Scientist: The target is a GNAT family acetyltransferase from Actinobaculum suis, possibly just one domain of it: MPNNSNGITVVPYHPRYKKDFQELNKAWITEMFTMEPQDYVDLENFENLLDQGGQIFFALDAAPAPASANEAAPAPANGVSTVHAATTGTGTAEIPGTVLACCMIAPMADGDWEIMKFAARGMASGRGAGSACLQACLDYARDCRVDRVINVSNRKCAAAIHIYRKFGFEEIPVDKEKFPFERGDIAFELQL

The starting binder is a nanobody: QVQLQESGGGLVQPGGSLRLSCAASGRTDGTVGASWFRQAPGKEREFVATANVKVGSSFYADSVQGRFTVSRDNAKNTVYLQMNSLKPEDTAVYYCAIARLTYSLRIKIYWGQGTQVTVSS

A model of the two together, with the target as the first chain:
């Protein structure tokens, strides 16, 4: 796992990130669209796709997460460190960073794999966090000997579309039977 | 294929309680989740609650959090929605849905026919 060129660390799924995955995706969906029944089902039941060989990657801010974000504890005196400097095991503890982005990839029965639930915090989009997650998904697919990756998106998602095109994805017709989301109006493929 | 039958709807006074049941039959292998949605007259169908069969977690719409509880009886292939502290705004047709991981390796939703809940003085 490369540590970072922009202060970003990419990690695979762990149950500790389930809430982050759900919240990051709910945020862009509700800002730009309305949650579809499939969204609720996917966000609550995605572990079943992981069991089938899928994966989710998360981009973490390598800087320590602010201690006060999750705490009601009294403010410490001035000059006192507020960072979680807890020790793990026998040495210096790694403090979990803020989750900046996530991206899921999962197999389909026809041998294609699908990029889905690609989300990033707005301020993190200029730091390459989303691109780092997408790259990790594609590296994972290559390790799994995948030939083709598909994504279905919406034309309103300009930032994501820009990233797909930068990575060499090419536009293809949307297959509405294979990809049932009503908001899906543009599709992409990448040959690996 | 999958058949879902809701029951337990009816008329109840504000502040009252109802328990909805959803019995699943037919092809239920691969079920990974169970959900409740509702649709009031003139409104879009909206999410109420979902339960993950595998890990046992649940998720609720903000409007029902703390008042509604989704649960499941695996032996009977039945999903329940316990609705407490009911409000007139909860009046709707309630739909059961199950999510199955199918041979396509995607989660597909199957819908019941709905049961009416009316909260009224």
């Amino acid at each position: 796992m490369p540590n970072n060129s922009n202060g970003i660390t990419v990690v695979p799924y762990h149950p500790r990130y389930k809430k982050d995955f759900q919240e990051l995706n709910k945020a862009w969906i509700t800002e730009m669209f309305t949650m579809e029944p499939q969204d609720y089902v996917d966000l609550e039941n995605f572990e079943n796709l992981l069991d089938q060989g899928g994966q989710i990657f998360f981009a973490l801010d390598a800087a320590p997460a602010p201690a006060s974000a999750n705490e009601a504890a009294p403010a410490p005196a001035n000059g006192v460190s507020t960072v979680h400097a807890a020790t793990t095991g026998t040495g210096t503890a790694e403090i979990p960073g803020t989750v900046l982005a996530c991206c899921m990839i999962a197999p389909m029965a026809d041998g294609d794999w699908e990029i889905m639930k690609f989300a990033a915090r707005g301020m993190a989009s200029g730091r390459g966090a989303g691109s780092a997650c997408l790259q990790a998904c594609l590296d994972y697919a290559r390790d799994c000997r995948v030939d083709r990756v598909i994504n279905v998106s919406n034309r309103k998602c300009a930032a994501a579309i820009h990233i797909y095109r930068k990575f060499g994805f090419e536009e293809i017709p949307v297959d509405k039977e294979k990809f049932p989301f009503e908001r899906g109006d543009i599709a992409f493929e990448l040959q690996l | 294929q999958v058949q879902l039958q809701e029951s337990g709807g009816g008329l109840v006074q504000p502040g009252g309680s109802l328990r909805l049941s959803c019995a699943a039959s037919g092809r239920t292998d691969g079920t990974v989740g169970a959900s409740w949605f509702r649709q009031a007259p003139g409104k879009e169908r909206e999410f109420v609650a979902t339960a993950n069969v595998k890990v046992g977690s649940s998720f609720y719409a903000d409007s029902v959090q703390g008042r509604f509880t989704v649960s499941r009886d695996n032996a009977k292939n039945t999903v329940y929605l316990q609705m407490n502290s009911l409000k007139p705004e909860d009046t709707a047709v309630y739909y059961c849905a199950i999510a199955r991981l199918t041979y396509s390796l995607r989660i597909k939703i199957y819908w019941g026919q709905g049961t009416q809940v009316t909260v009224s003085s």

Numbering each chain sequentially, how does it sit?

Colleague: All the structures and binding changes here come from computation, with nothing measured at the bench. The nanobody lies along the target's helical stretch from P37 to Q52. Its framework residues F37, F47 and W111 cover target P37 and Y40, while CDR1 and CDR2 meet target E44, N45, N48 and D51. CDR3 runs over target Q38 and V41 and reaches the strand and loop at P107 to A109, with binder R106 forming a salt bridge to target E114.

Scientist: In CDR3, A99 rests on target V41, and L105 on target Q52, P107, M108 and A109. Suppose someone swapped in A99K+L105I. Would that be a predicted upgrade for binding?

Colleague: No, a large downgrade, and the starting design remains the incumbent. No reliable pose emerges. A long, charged lysine may not fit against valine, or isoleucine's branching near the backbone may spoil the packing. The pair doesn't separate these possibilities.

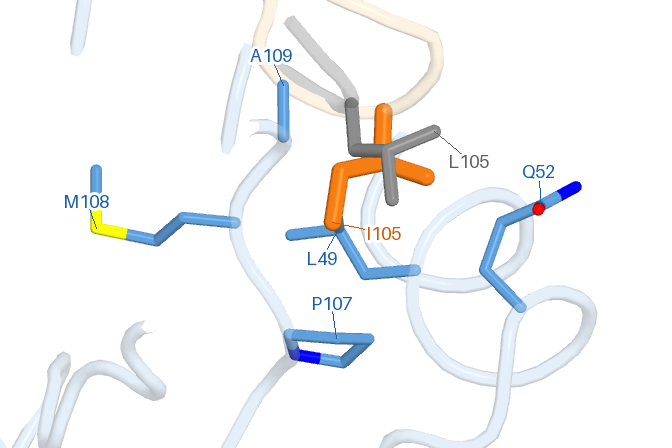
L105I near target Q52, P107, M108 and A109, with the old side chain gray, the new one orange and target residues blue. Throughout, dashed lines are the polar contacts of just the one model drawn; the description keeps to bonds found in a majority of the models.

Scientist: G33 in CDR1 only grazes target N45. Which direction does predicted affinity move with G33N?

Colleague: Sharply downward, and the binder can't be placed with confidence. Glycine may leave clearance for the target helix, or allow a backbone shape that other residues resist.

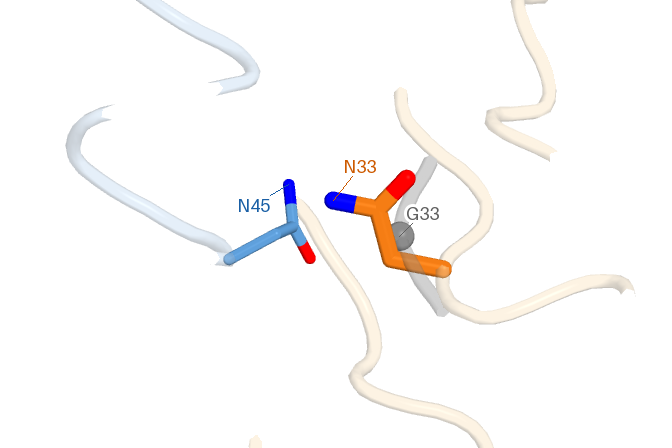
G33N beside target N45.

Scientist: V32 in CDR1 lies against target N45 and N48, and the backbone of S104 in CDR3 hydrogen-bonds to that of target A109. Can you tell me whether V32E+S104G improves or worsens modelled binding?

Colleague: It worsens it greatly, leaving the pose uncertain. Glutamate would put a charge in a packed spot near an acidic helix, which seems costly, though this design alone can't clear the glycine.

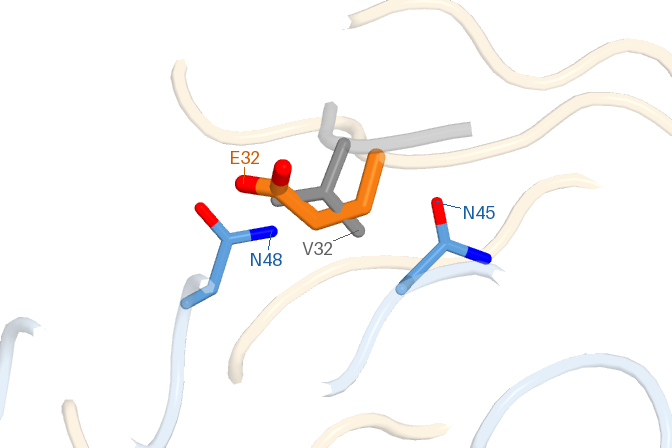
V32E with target N45 and N48.

Scientist: In CDR3, L101 leans on target Q52. I107 sits against target V41 and N45, and its backbone bonds to Q38. Could L101G+I107K cost the binder some of its predicted grip?

Colleague: Yes, the grip loosens drastically, and no trustworthy pose remains. One mutation deletes a hydrophobic side chain and the other gives one a charge, so either could undermine the loop's packing.

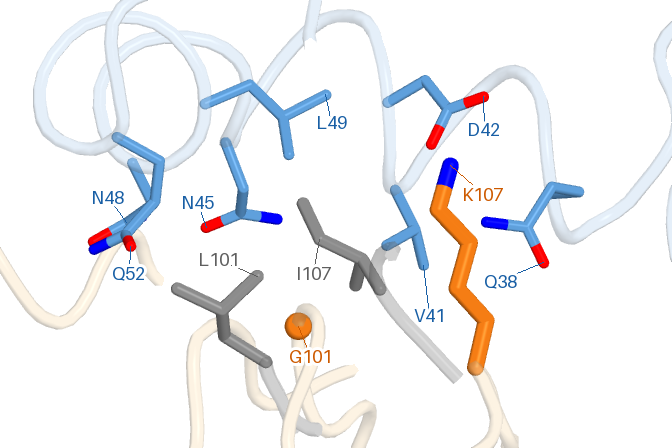
I107K and L101G laid onto the earlier design's pose, with target Q38, V41, N45 and Q52.

Scientist: Binder L105 spans target Q52 and P107 to A109, while I109, also in CDR3, covers target P37, Q38 and V41. Would L105D+I109L be an upgrade in the predictions?

Colleague: No, a downgrade. D105 gives up the leucine's contacts and merely brushes target K178. L109 keeps target P37 and V41 but loses Q38. Aspartate is probably a poor match for a largely nonpolar patch, though both mutations may contribute.

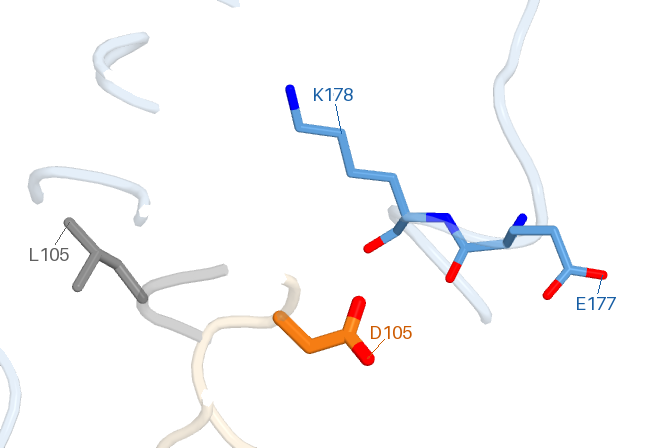
L105D near target E177 and K178, with the old binder laid onto the new pose.

Scientist: Besides its bridge to target E114, CDR3's R106 touches target M108 and bonds to the backbone of target P107. Its neighbor I107 meets target Q38, V41 and N45. Where does computed affinity go with R106V+I107Y?

Colleague: Far downward, with no dependable pose. Valine can't make the salt bridge, and tyrosine may crowd the helix. Either could be enough.

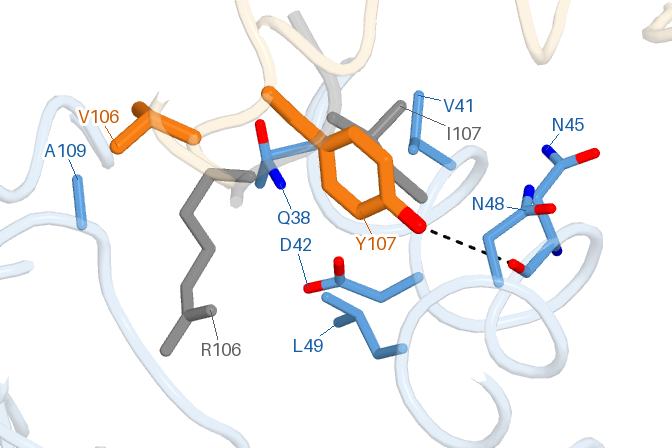
I107Y and R106V among target Q38, V41, N45 and A109.

Scientist: S58 in CDR2 has no lasting contact with the target, and Y103 in CDR3 just skims target A109. Does S58A+Y103P improve or worsen predicted binding?

Colleague: It improves it, and this design becomes the incumbent. The backbone of A58 now hydrogen-bonds to target E44, while P103 still only skims target A109. Alanine may let CDR2 settle closer, and proline may stiffen CDR3, but neither can be credited separately.

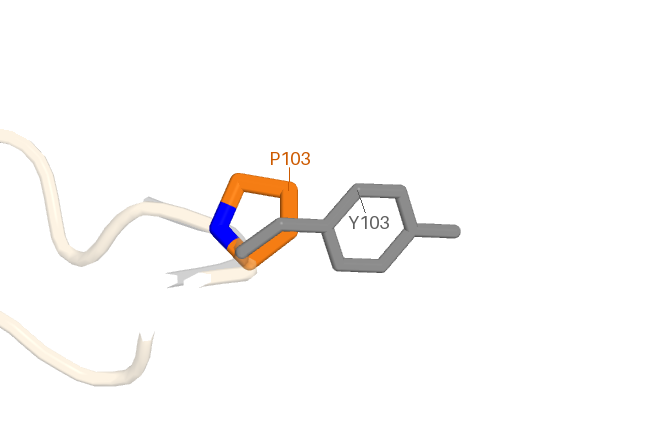
Y103P, with no target residue close enough to be drawn.

Scientist: On that background, A51 in CDR2 lightly touches target E44 and N45, and I109 covers target P37, Q38 and V41. Could A51N+I109T loosen the modelled grip?

Colleague: Yes, considerably. N51 makes no consistent contact. T109 keeps target V41 and hydrogen-bonds to Q38 but leaves P37, and binder K54 picks up target E47. The new bond may not repay the lost hydrophobic cover, or asparagine may disturb CDR2.

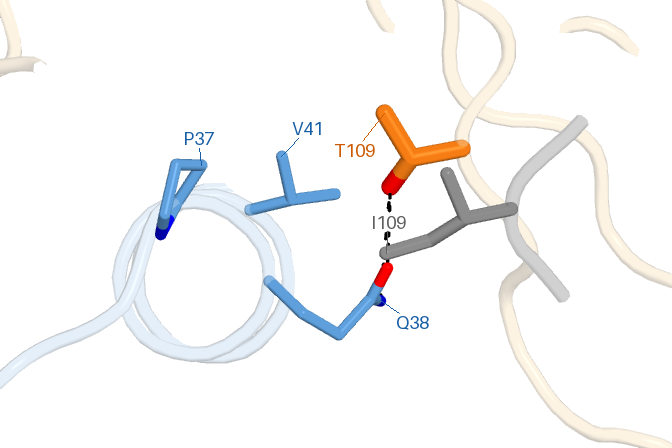
I109T with target P37, Q38 and V41.

Scientist: V55 in CDR2 is at the fringe of target K18 and E47, and L101 rests on target Q52. Suppose we swap in V55E+L101F. Is an upgrade expected?

Colleague: No, a large downgrade. E55 lands near target E47, where like charges should repel. F101 reaches target L49 as well as Q52, but binder R106 loses its bond to target P107. Repulsion and a nudged CDR3 are both plausible causes.

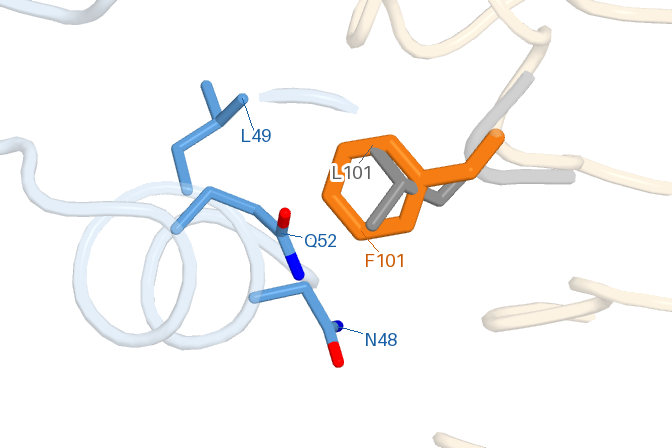
L101F with target N48, L49 and Q52.

Scientist: Starting again from V55 and its faint contact with target K18 and E47, which way does predicted affinity move with V55R?

Colleague: Upward, so R55 joins A58 and P103 in the incumbent. The arginine lies along target E47 and forms a salt bridge with it. A long, positive side chain seems to suit this acidic edge, which also casts suspicion on the earlier glutamate.

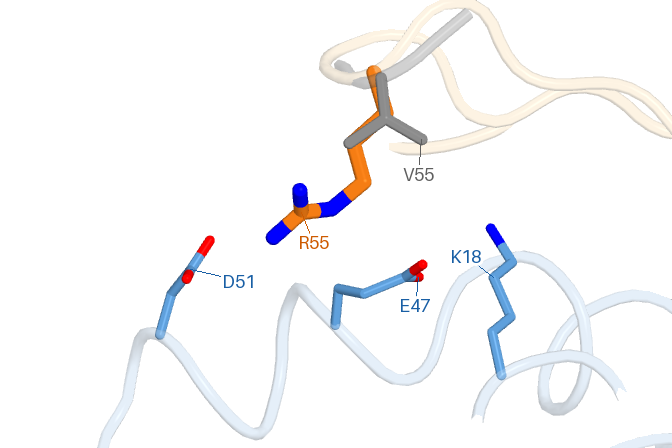
V55R with target K18, E47 and D51.

Scientist: Binder S104 bonds backbone to backbone with target A109. Can you tell me whether S104G alone improves or worsens computed binding?

Colleague: Neither; it looks neutral, and the incumbent stays. The bond survives, as it needs no side chain. Binder L101 gains target N48 and L49 while L105 loses target Q52, P107 and M108, perhaps an even trade. This points toward V32E as the trouble in the earlier pair, although the background differs.

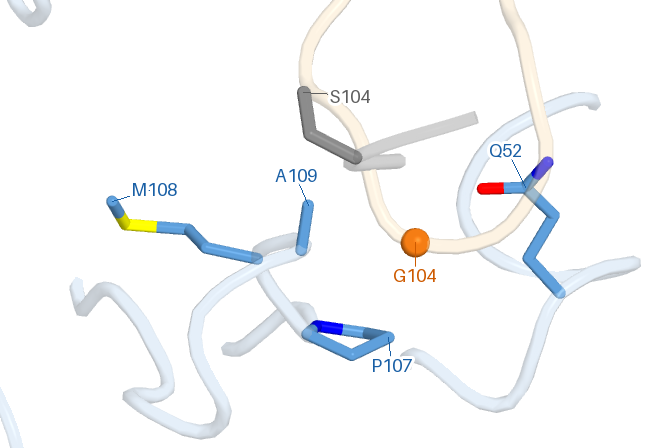
S104G near target Q52, P107, M108 and A109, with the old binder laid onto the new pose.

Scientist: In the incumbent, V32 presses on target N48, and K54 in CDR2 has only glancing contact with target N48 and D51. Could V32I+K54N cost some predicted grip?

Colleague: No, the grip tightens, and both mutations are carried forward. I32 reaches target N45 as well as N48, while N54 just brushes N48. Isoleucine's extra carbon may fill the space better, and the lysine had little contact to lose, but their shares are unknown.

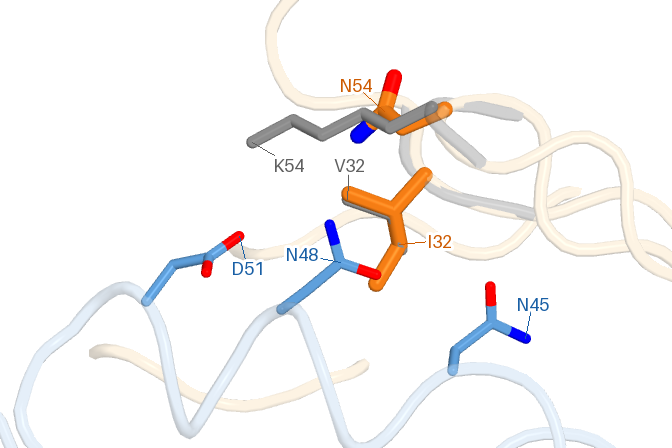
V32I and K54N with target N45, N48 and D51.

Scientist: Binder R55 now lies on target E47 and bridges to D51. I107 touches target N45 and L49, keeping its backbone bond to Q38. Would R55K+I107V be a modelled upgrade?

Colleague: No, a severe downgrade, without a convincing pose. Both mutations look conservative, yet lysine lacks arginine's broad hydrogen-bonding head and valine is a carbon short of isoleucine. Either loss might matter.

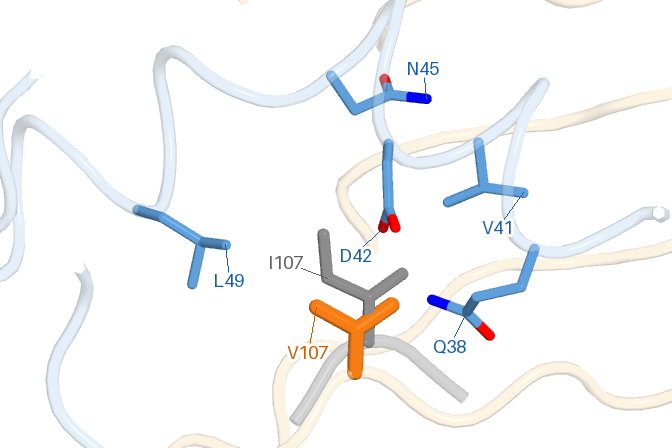
I107V with target Q38, V41, N45 and L49.

Scientist: Binder G33 still makes only marginal contact with target N45. On the present incumbent, which direction does expected affinity take with G33N?

Colleague: Steeply downward, and again the pose is unresolved. The gains elsewhere don't rescue it, which suggests a local need for glycine.

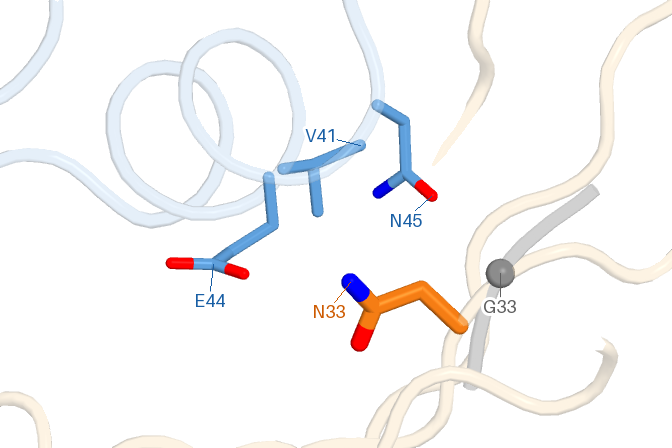
G33N with target V41, E44 and N45.

Scientist: N52 in CDR2 nestles against target E44 and N45, bonding to E47 and the backbone of E44. Binder A58 bonds to E44 through its own backbone. Does N52P+A58M improve or worsen predicted binding?

Colleague: It worsens it. Neither new residue holds a contact. Binder S57 loses its bond to target E44, T50 and F59 come off target Y40, and F59 shifts onto E44. Proline can't donate asparagine's hydrogen bonds, so the network probably unravels, though methionine may share the blame.

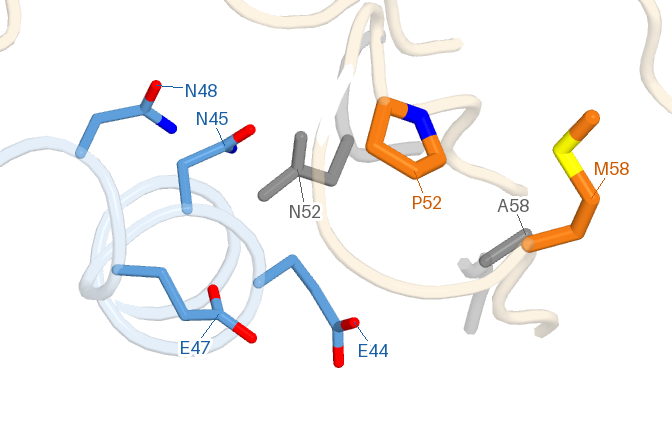
N52P and A58M with target E44, N45, E47 and N48.

Scientist: Take binder N52 alone, with those contacts to target E44, N45 and E47. Could N52Y weaken the computed grip?

Colleague: Yes, greatly, and no credible pose is found. Tyrosine can hydrogen-bond, but its hydroxyl sits at the far end of a bulky ring. The site appears to need a short polar side chain.

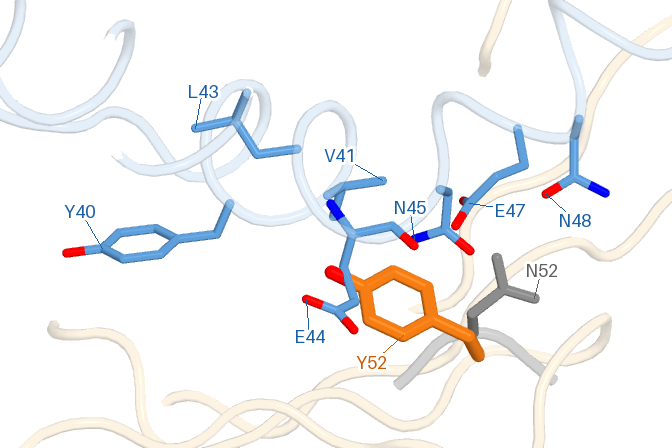
N52Y laid onto the earlier design's pose, with target E44, N45, E47 and N48.

Scientist: Binder I107 has its backbone bond to target Q38 and its side chain on N45 and L49. Suppose someone swapped in I107L. Is that a predicted upgrade?

Colleague: No, a large downgrade. L107 keeps those contacts and adds target V41, which binder A99 also gains. Binder N52 trades its bond to the backbone of target E44 for one to N45, and I32 loses N45. The contacts don't readily explain so large a drop, though isoleucine's shape may set how the loops sit.

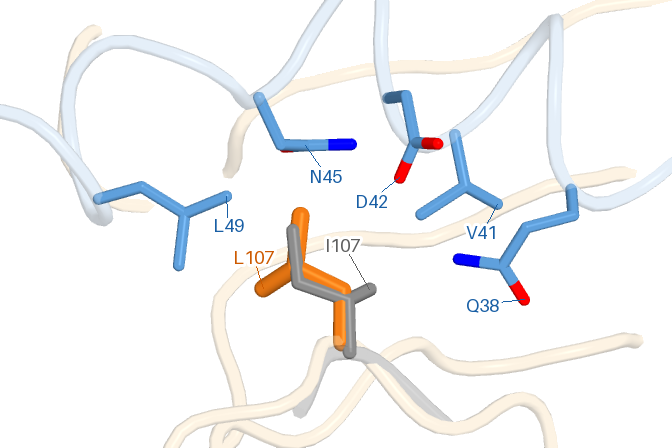
I107L with target Q38, V41, N45 and L49.

Scientist: From binder G33, just within reach of target N45, which way does modelled affinity move with G33I?

Colleague: Far downward, with no secure placement on the target. A hydrophobic side chain fares as poorly as a polar one, so space or backbone geometry is the likely constraint.

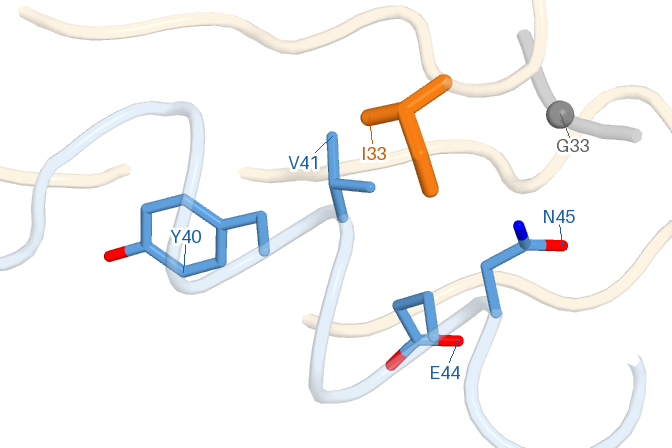
G33I with target Y40, V41, E44 and N45.

Scientist: Which design comes out best overall?

Colleague: The one carrying V32I+K54N+V55R+S58A+Y103P, with a confidently modelled interface and far better predicted binding than the start: QVQLQESGGGLVQPGGSLRLSCAASGRTDGTIGASWFRQAPGKEREFVATANVNRGSAFYADSVQGRFTVSRDNAKNTVYLQMNSLKPEDTAVYYCAIARLTPSLRIKIYWGQGTQVTVSS

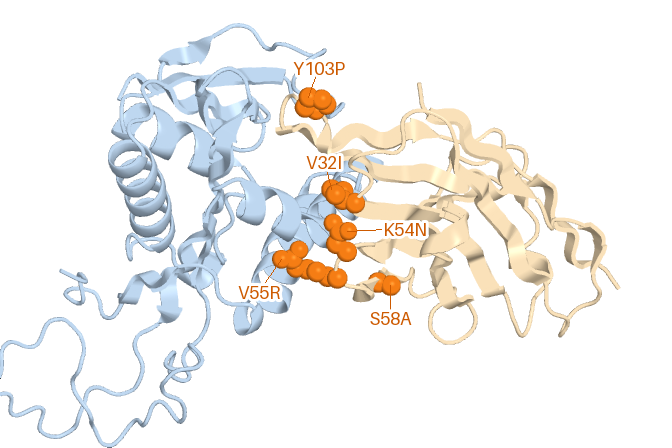
The whole final complex, target pale blue and binder pale orange, with side chains that differ from the start as orange spheres.

Scientist: So what does this target want from a binder?

Colleague: The predictions favor hydrophobic cover along its helical face, with polar partners at the acidic edge. Binder F37, F47, F59, I109 and W111 together cover target P37, Y40 and V41. Isoleucine at binder 107 fits against target N45 and L49, and isoleucine at 32 against N45 and N48. In CDR2, short, polar N52, together with S57 and the backbone of A58, engages target E44, while arginine at 55 meets target E47 and D51. In CDR3, the best design keeps L101 and L105 on target Q52 and R106 paired with target E114, while 104 bonds through its backbone and tolerates glycine.

The predictions argue against adding a side chain at binder 33, putting bulk at 52, or replacing isoleucine at 107, even with leucine. Acidic residues at binder 32, 55 and 105 also look best avoided, though that evidence comes only from paired mutations.